# Reading an antibody interface on ThiS

How does a binder hold a surface that mixes charges, small polar groups and exposed hydrocarbon? Polar groups give up water on binding and need new partners, while nonpolar patches call for a close fit. This site on ThiS, a thiamine biosynthesis protein from Actinomycetes, poses both problems to an antibody Fv.

Target sequence: MHITVNGEARETAATTVEELVVEEVGQAPGAGTAVAIDAEVVPRSEWGSTRVAEGSRVDILTAVQGG

Starting binder: VH: QVQLQQSGAELARPGASVKLSCKASGYTFTSYSISWVKQRTGQGLEWIGENFISSGYTYHNEKFRGKATLTADKSSSTAYVQLSSLTSEDSAVYFCARGGGGASLAYWGQGTLVTVSA VL: DVLMTQTPLSLPVSLGDQASISCRSSQSLLVFGLYPPVEWYLQKPGQSPKLLIYKTSNRASGVPDRFSGSGSGTDFTLKISRVEAEDLGVYYCFQEGLTTDTFGGGTKLEIK

In silico complex, binder last:
Amino acid sequence: MHITVNGEARETAATTVEELVVEEVGQAPGAGTAVAIDAEVVPRSEWGSTRVAEGSRVDILTAVQGG
Amino acid sequence: QVQLQQSGAELARPGASVKLSCKASGYTFTSYSISWVKQRTGQGLEWIGENFISSGYTYHNEKFRGKATLTADKSSSTAYVQLSSLTSEDSAVYFCARGGGGASLAYWGQGTLVTVSA
Amino acid sequence: DVLMTQTPLSLPVSLGDQASISCRSSQSLLVFGLYPPVEWYLQKPGQSPKLLIYKTSNRASGVPDRFSGSGSGTDFTLKISRVEAEDLGVYYCFQEGLTTDTFGGGTKLEIK
């Protein structure tokens, strides 16, 4: 699957937002992390049920340091 | 429909540990996180933490780091919270809850009363 | 770390009154400049909390339209247009924040 994460092209096997967050940040999901797909915020409570689609534009923000 | 069935009341002594269960049904257990919430008698709600069942990662309110351990058994669709080194301040009702429909805590268990007394 | 300050602590009403409950966060709840993730819950004595409002203004399924949520930035409000007996209990605001998840301290809606 081919997507964009923070403006960078990415090939991923992740199928949900939760899987993608774990892959991208390499630590516990929800710890100072926010996600938007195609400029729409995905609430943390829905990460496990929100699918990542081919060509999705994903933004991941980490709270402690600017990204 | 979605149901979260929690284990029965616990009576424990200071310094002991207790493990509370939350059995989920009516949905795919690994598709949603399970959150835990504490409420002392006559007091407000405190968010303890969240277990991302599919990935196995957990996230805690810093206040509960080391106090609460979140686990799950995917084969039985059951989430757990273990409370260690119990004190009287741990006496409370403990709820599990699941997100859905754009909300963080859409479905709630009935709560488990924990009483810690000498 | 986000603090949710809820006012008033107690709100005595007569049935049929309008009620208004305020929640203030210590920081903005807008993420990516989109929309604030504030939720409202009602807990009746001896019961589990029940979801009323999510994403600041959306009513949960089965919640009567006399409940409305609004707000932006750090200030959020739950309104009940005509209080009924089934509305009595403790109301909590909740934030799924970037760094923490927190409940407000609660507002007890009770008959005066």
């Amino acid at each position: 699957m081919h997507i964009t994460v923070n403006g960078e092209a990415r090939e991923t096997a992740a199928t949900t937002v939760e899987e993608l967050v774990v892959e991208e940040v390499g630590q516990a999901p929800g710890a100072g992390t926010a996600v938007a797909i195609d400029a729409e915020v995905v609430p943390r409570s829905e990460w496990g049920s929100t699918r990542v689609a081919e060509g999705s534009r994903v933004d991941i923000l980490t709270a402690v340091q600017g990204g | 429909q979605v149901q979260l069935q929690q284990s029965g009341a616990e009576l424990a002594r200071p310094g002991a540990s207790v493990k509370l269960s939350c059995k989920a049904s009516g949905y795919t257990f690994t598709s949603y996180s399970i959150s835990w919430v504490k409420q002392r008698t006559g007091q407000g709600l405190e968010w303890i933490g969240e277990n991302f069942i599919s990935s196995g990662y957990t996230y805690h309110n810093e206040k509960f780091r080391g106090k609460a351990t979140l686990t799950a058994d995917k084969s039985s669709s059951t989430a757990y919270v273990q409370l260690s080194s119990l004190t009287s301040e741990d006496s409370a009702v403990y709820f599990c809850a699941r997100g859905g429909g754009g909300a963080s805590l859409a479905y709630w268990g009935q709560g488990t009363l924990v009483t810690v007394s000498a | 770390d986000v603090l949710m300050t809820q006012t008033p602590l107690s709100l005595p009403v007569s049935l049929g009154d309008q009620a208004s409950i305020s929640c203030r966060s210590s920081q903005s709840l807008l993420v990516f400049g989109l929309y604030p993730p504030v939720e409202w819950y009602l807990q009746k004595p001896g019961q589990s909390p029940k979801l009323l409002i999510y994403k600041t203004s959306n009513r949960a399924s089965g919640v009567p339209d006399r409940f409305s949520g609004s707000g932006s930035g750090t200030d959020f409000t739950l309104k009940i247009s005509r209080v009924e007996a089934e509305d009595l209990g403790v109301y909590y605001c909740f934030q799924e924040g970037l760094t923490t998840d927190t409940f407000g301290g609660g507002t007890k809606l009770e008959i005066k």

Every structure and binding effect here is a computational prediction, not a measurement. Numbering runs sequentially along each chain. Residues marked HC (heavy chain) or LC (light chain) are the binder's, and unmarked ones are the target's. Each design is made from, and compared with, the best so far: the incumbent.

## The light-chain loops

The first swap is LC Leu34→Lys in CDR-L1, where the leucine only grazes Ala39 and Val41. The predicted interaction with the target benefits, and this design becomes the incumbent. The lysine finds no steady partner, although LC Glu96 now packs against Pro43. Lysine may suit a solvent-exposed position, but the contacts do not explain the gain.

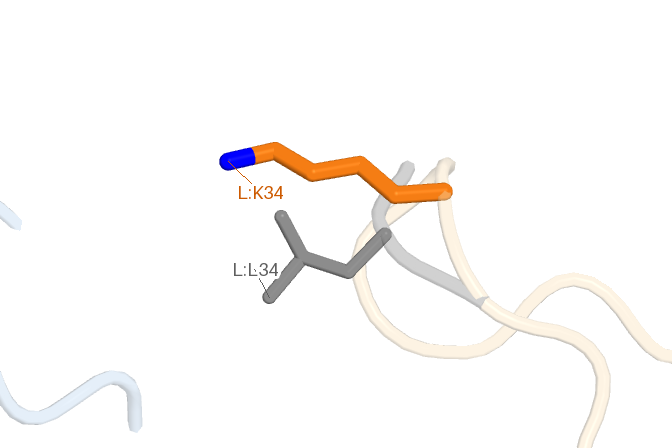
LC Leu34→Lys, with the old binder overlaid on the new pose, the old side chain gray and the new orange; target residues, blue in close-ups, are too distant to appear. Each close-up shows one of several predicted models, with close polar atoms joined by dashes; some don't hold up in repeat predictions, and the text doesn't count them.

In CDR-L3, LC Leu98→Asn replaces a leucine resting against Thr33, Ala34, Leu61 and Ala63. The predicted effect on binding is unfavorable, so leucine stays. Asparagine keeps a backbone hydrogen bond with Gly32 but packs only against that residue. A polar amide is probably a poor cover for this largely nonpolar patch.

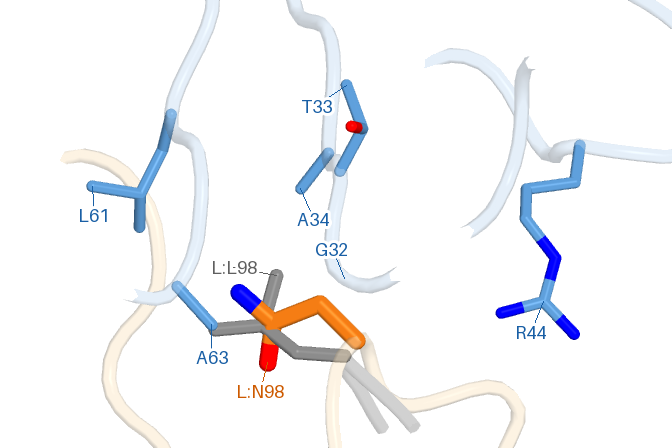
LC Leu98→Asn with target Gly32, Thr33, Ala34, Leu61 and Ala63.

## Heavy-chain CDR-H1 and CDR-H2

HC Tyr57→Leu changes a CDR-H2 ring that lies against Ala28, Pro29 and Ala31. Introducing it raises predicted affinity, and the swap is carried forward. Leucine packs against Val22, Gln27, Pro29 and Trp47, while HC Ser55 and HC Thr58 gain backbone hydrogen bonds with Gln27. The smaller, branched side chain seems to settle closer to the helix bearing Val22.

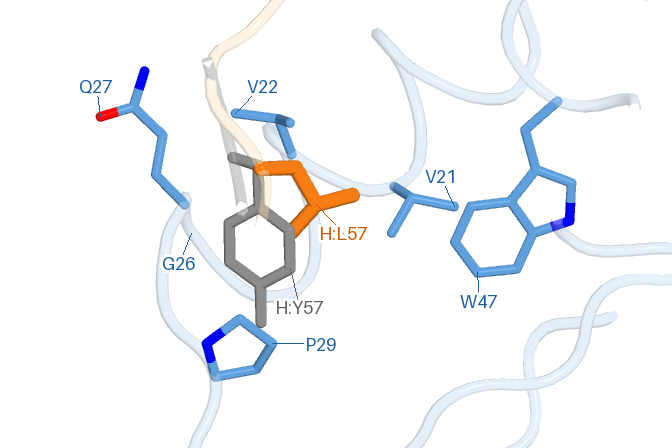
HC Tyr57→Leu, with the old binder overlaid on the new pose, near target Val22, Gln27, Pro29 and Trp47.

The next design combines HC Ser31→His and HC Ser55→Ile. HC Ser31, in CDR-H1, shares a backbone hydrogen bond with Ser49, and HC Ser55 hydrogen-bonds to Glu18 and Gln27. The pair leaves the modelled hold much looser and is dropped. Histidine merely brushes Gly48 and Ser49, while isoleucine packs against Glu18 and Val22 without hydrogen bonding. HC Leu57 also loses much of its packing. Lost hydrogen bonds are a plausible cause, but neither swap can be singled out.

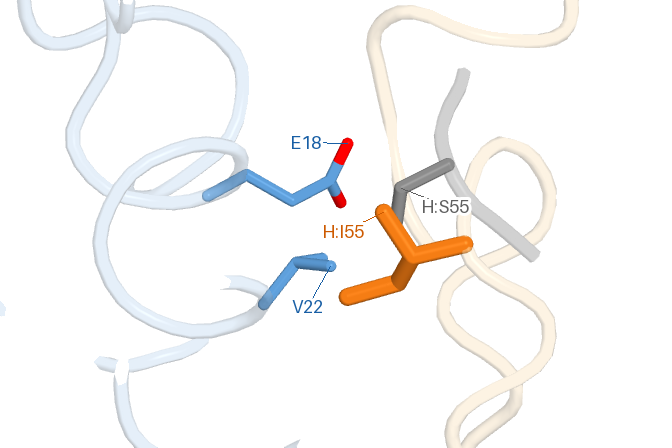
HC Ser55→Ile beside target Glu18 and Val22.

HC Ser33→Gly removes a CDR-H1 side chain that scarcely reaches Ser45. With it installed, the binder is predicted to be far inferior, and the incumbent stands. Glycine makes equally little contact, yet CDR-H2 loses its hydrogen bonds with Gln27 and HC Leu57 leaves Trp47. The effect looks indirect, perhaps through added flexibility in a loop with little anchorage at this position.

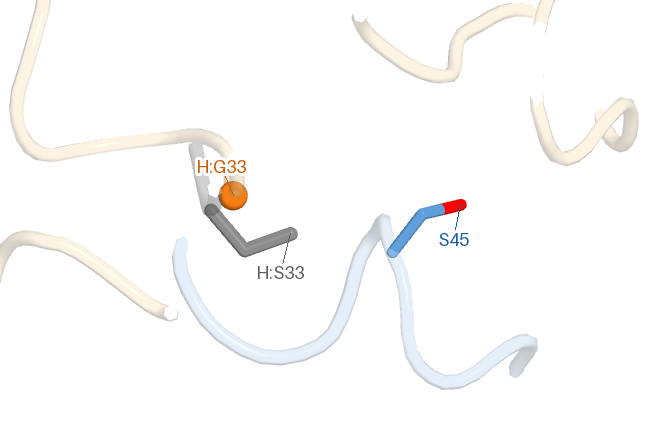
HC Ser33→Gly near target Ser45.

HC Ser55→Thr revisits the serine bonded to Glu18 and Gln27. The computed interaction is essentially unaffected, so serine remains. Threonine preserves those bonds and adds packing against Glu19 and Val22. Its hydroxyl, which isoleucine lacks, probably does the useful work, while the methyl is simply tolerated.

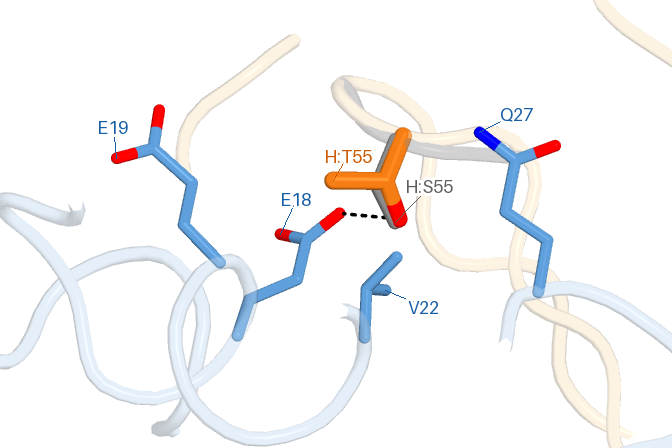
HC Ser55→Thr with target Glu18, Glu19, Val22 and Gln27.

HC Ser31→Asp comes together with HC Phe52→Leu. The serine has its backbone bond with Ser49, and the CDR-H2 phenylalanine packs against Glu18, Arg44 and Trp47. The predicted effect is favorable, and both swaps enter the incumbent. Aspartate keeps the bond and adds further hydrogen bonding and packing with Ser49, while leucine retains the ring's partners. HC Tyr32 now meets Glu46, and HC Ser33 forms a backbone bond with Ser45, although CDR-H2 gives up some contact with Gln27 and Trp47. CDR-H1 appears better seated, but the credit belongs to the pair.

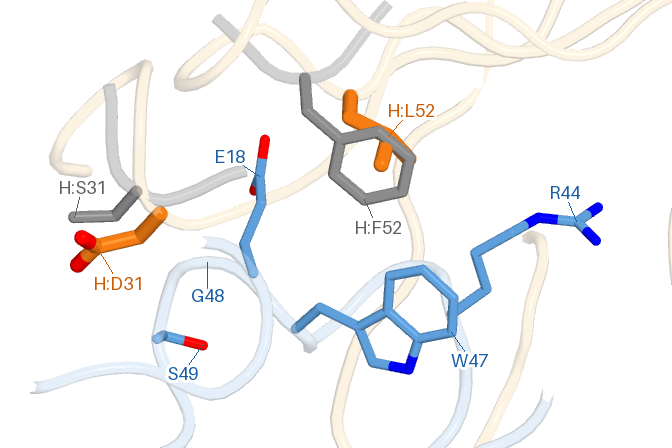
HC Phe52→Leu and HC Ser31→Asp with target Glu18, Arg44, Trp47, Gly48 and Ser49.

## Around Arg44 and Ser45

HC Ser33→Gly returns in this new setting, where the serine packs against Ser45 and bonds to it through the backbone. Introducing it leaves predicted affinity about unchanged, and it is not kept. Glycine preserves the backbone bond, and HC Glu50 gains a hydrogen bond to Ser45 as HC Ala103 loses one. With the main chain now anchored, the side chain may be dispensable. A swap's effect depends on its surroundings.

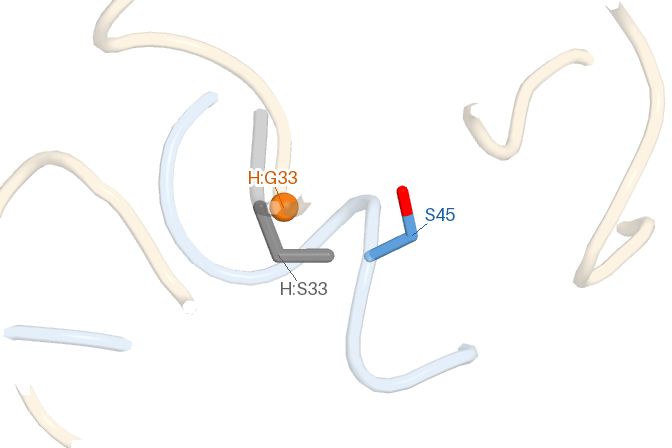
HC Ser33→Gly against target Ser45.

Now consider HC Glu50→Arg with HC Gly99→Arg. The CDR-H2 glutamate forms a salt bridge with Arg44, and the CDR-H3 glycine only skims Ser45. The predicted hold is far looser, and both are discarded. No reliable bound arrangement emerges, so new contacts cannot be read. Repulsion from Arg44 and crowding near Ser45 are both reasonable suspects.

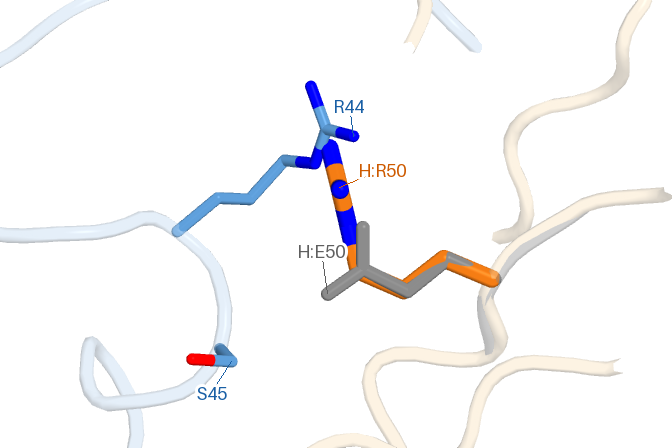
HC Glu50→Arg, with the variant overlaid on the earlier design's pose, near target Arg44 and Ser45.

HC Tyr59→Phe removes the hydroxyl from a CDR-H2 residue that packs against Gly30 and Arg44 and hydrogen-bonds to the Ala31 backbone. The result is predicted to be an inferior binder, so tyrosine stays. Phenylalanine packs against Arg44 and Trp47 but loses both Gly30 and Ala31. The hydroxyl likely tethers the ring to that target loop.

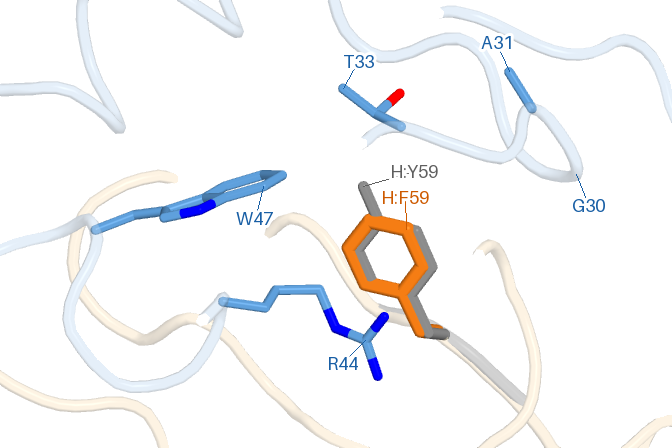
HC Tyr59→Phe with target Gly30, Ala31, Arg44 and Trp47.

HC Gly99→Glu puts an acid where glycine only skims Ser45. The predicted interaction suffers badly, and glycine is retained. Glutamate packs against Ser45 and LC Lys55 gains a salt bridge with Glu46, but HC Asp31 loses its contacts with Ser49. Both designs with a long side chain here, acidic or basic, fare poorly. That suggests limited room, although the arginine came with another swap.

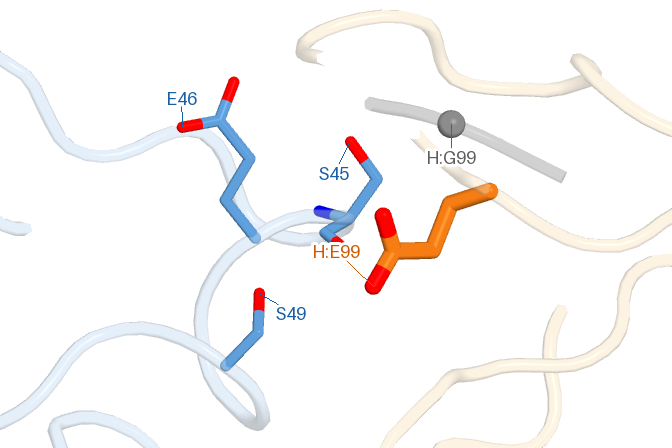
HC Gly99→Glu with target Ser45, Glu46 and Ser49.

## CDR-H1 and the light chain

HC Ser33→Gly, at the serine lying against Ser45, is now paired with LC Leu30→Val, at a CDR-L1 position without steady target contact. The predicted effect is roughly nil, and the incumbent stands. Glycine again keeps the backbone bond, and valine finds no partner. New hydrogen bonds to Ser45 may offset those lost at Ala31, Arg44 and Ser45 itself.

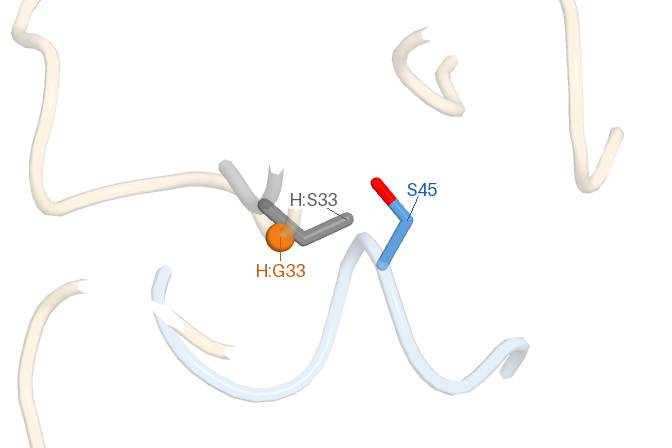
HC Ser33→Gly next to target Ser45.

LC Leu30→Val alone shortens that same unengaged leucine. Predicted affinity stays about the same, and the swap is set aside. Valine also has no steady contact, which probably explains the indifference, though LC Leu98 slips off Ala34.

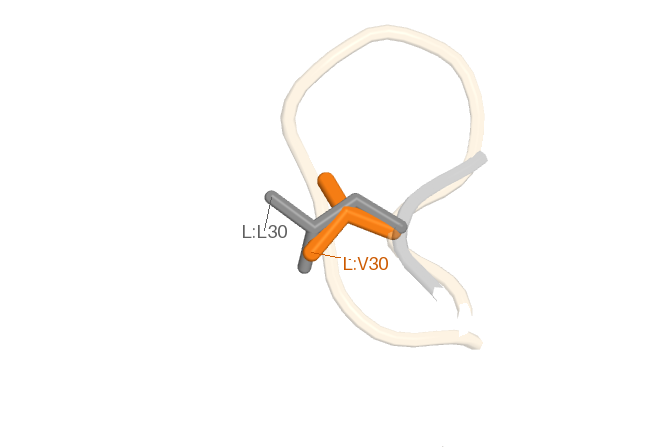
LC Leu30→Val, with no target residue close enough to draw.

HC Ser33→Asp is combined with LC Asp101→Asn. The serine has its backbone bond with Ser45, and the CDR-L3 aspartate forms a salt bridge with Arg44. The modelled hold becomes much looser, so neither is kept. HC Asp33 still packs against Ser45 but loses the bond, and LC Asn101 offers Arg44 only a neutral hydrogen bond. Either loss could be responsible, or both.

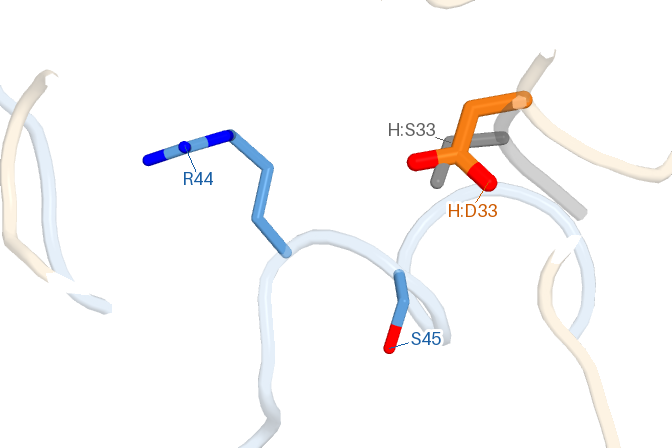
HC Ser33→Asp near target Arg44 and Ser45.

## The CDR-H3 loop

HC Ala103→Tyr comes with HC Ser104→Thr. The alanine's backbone hydrogen-bonds to Ser45, which the serine only brushes. With both installed, the binder is predicted to be far inferior, and the incumbent is retained. Both new residues make only glancing contact with Ser45, and the bond is gone. Added bulk may keep the main chain from approaching, though the swaps are not separated.

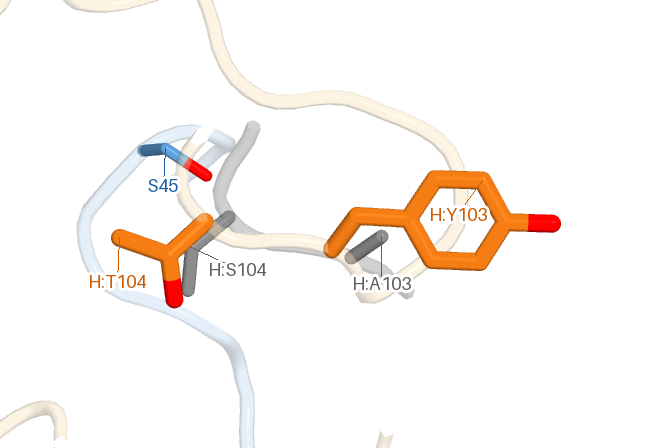
HC Ala103→Tyr and HC Ser104→Thr near target Ser45.

## What the site asks of a binder

The best design carries LC Leu34→Lys, HC Tyr57→Leu, HC Ser31→Asp and HC Phe52→Leu. It is predicted to bind far better than the starting Fv, with a confidently modelled interface.

Final binder: VH: QVQLQQSGAELARPGASVKLSCKASGYTFTDYSISWVKQRTGQGLEWIGENLISSGLTYHNEKFRGKATLTADKSSSTAYVQLSSLTSEDSAVYFCARGGGGASLAYWGQGTLVTVSA VL: DVLMTQTPLSLPVSLGDQASISCRSSQSLLVFGKYPPVEWYLQKPGQSPKLLIYKTSNRASGVPDRFSGSGSGTDFTLKISRVEAEDLGVYYCFQEGLTTDTFGGGTKLEIK

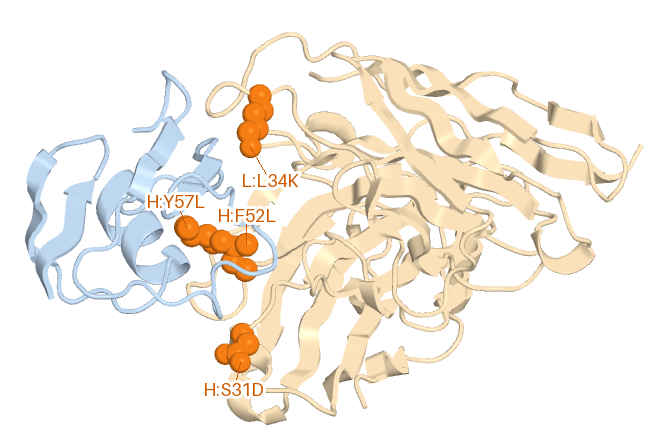
The final complex, with the target pale blue, the binder pale orange and side chains changed from the start as orange spheres.

The predictions favor acids at HC 50 and LC 101 to pair with Arg44. They favor small residues at HC 33 and in CDR-H3, where the main chain bonds to Ser45 and Glu46. Aspartate at HC 31, tested together with leucine at HC 52, engages Ser49.

Around that polar center, the models prefer leucine at HC 57 and LC 98 for nonpolar packing, serine or threonine at HC 55 for Glu18, and tyrosine at HC 59 for the Ala31 backbone. LC Phe32 covers the strands around Val35 and Leu61, although no swap tests it. Lysine is preferred to leucine at LC 34, for unclear reasons.

The predictions argue against removing Arg44's acidic partners, crowding Ser45, stripping the hydroxyls that bond to the target, or putting a polar amide at LC 98.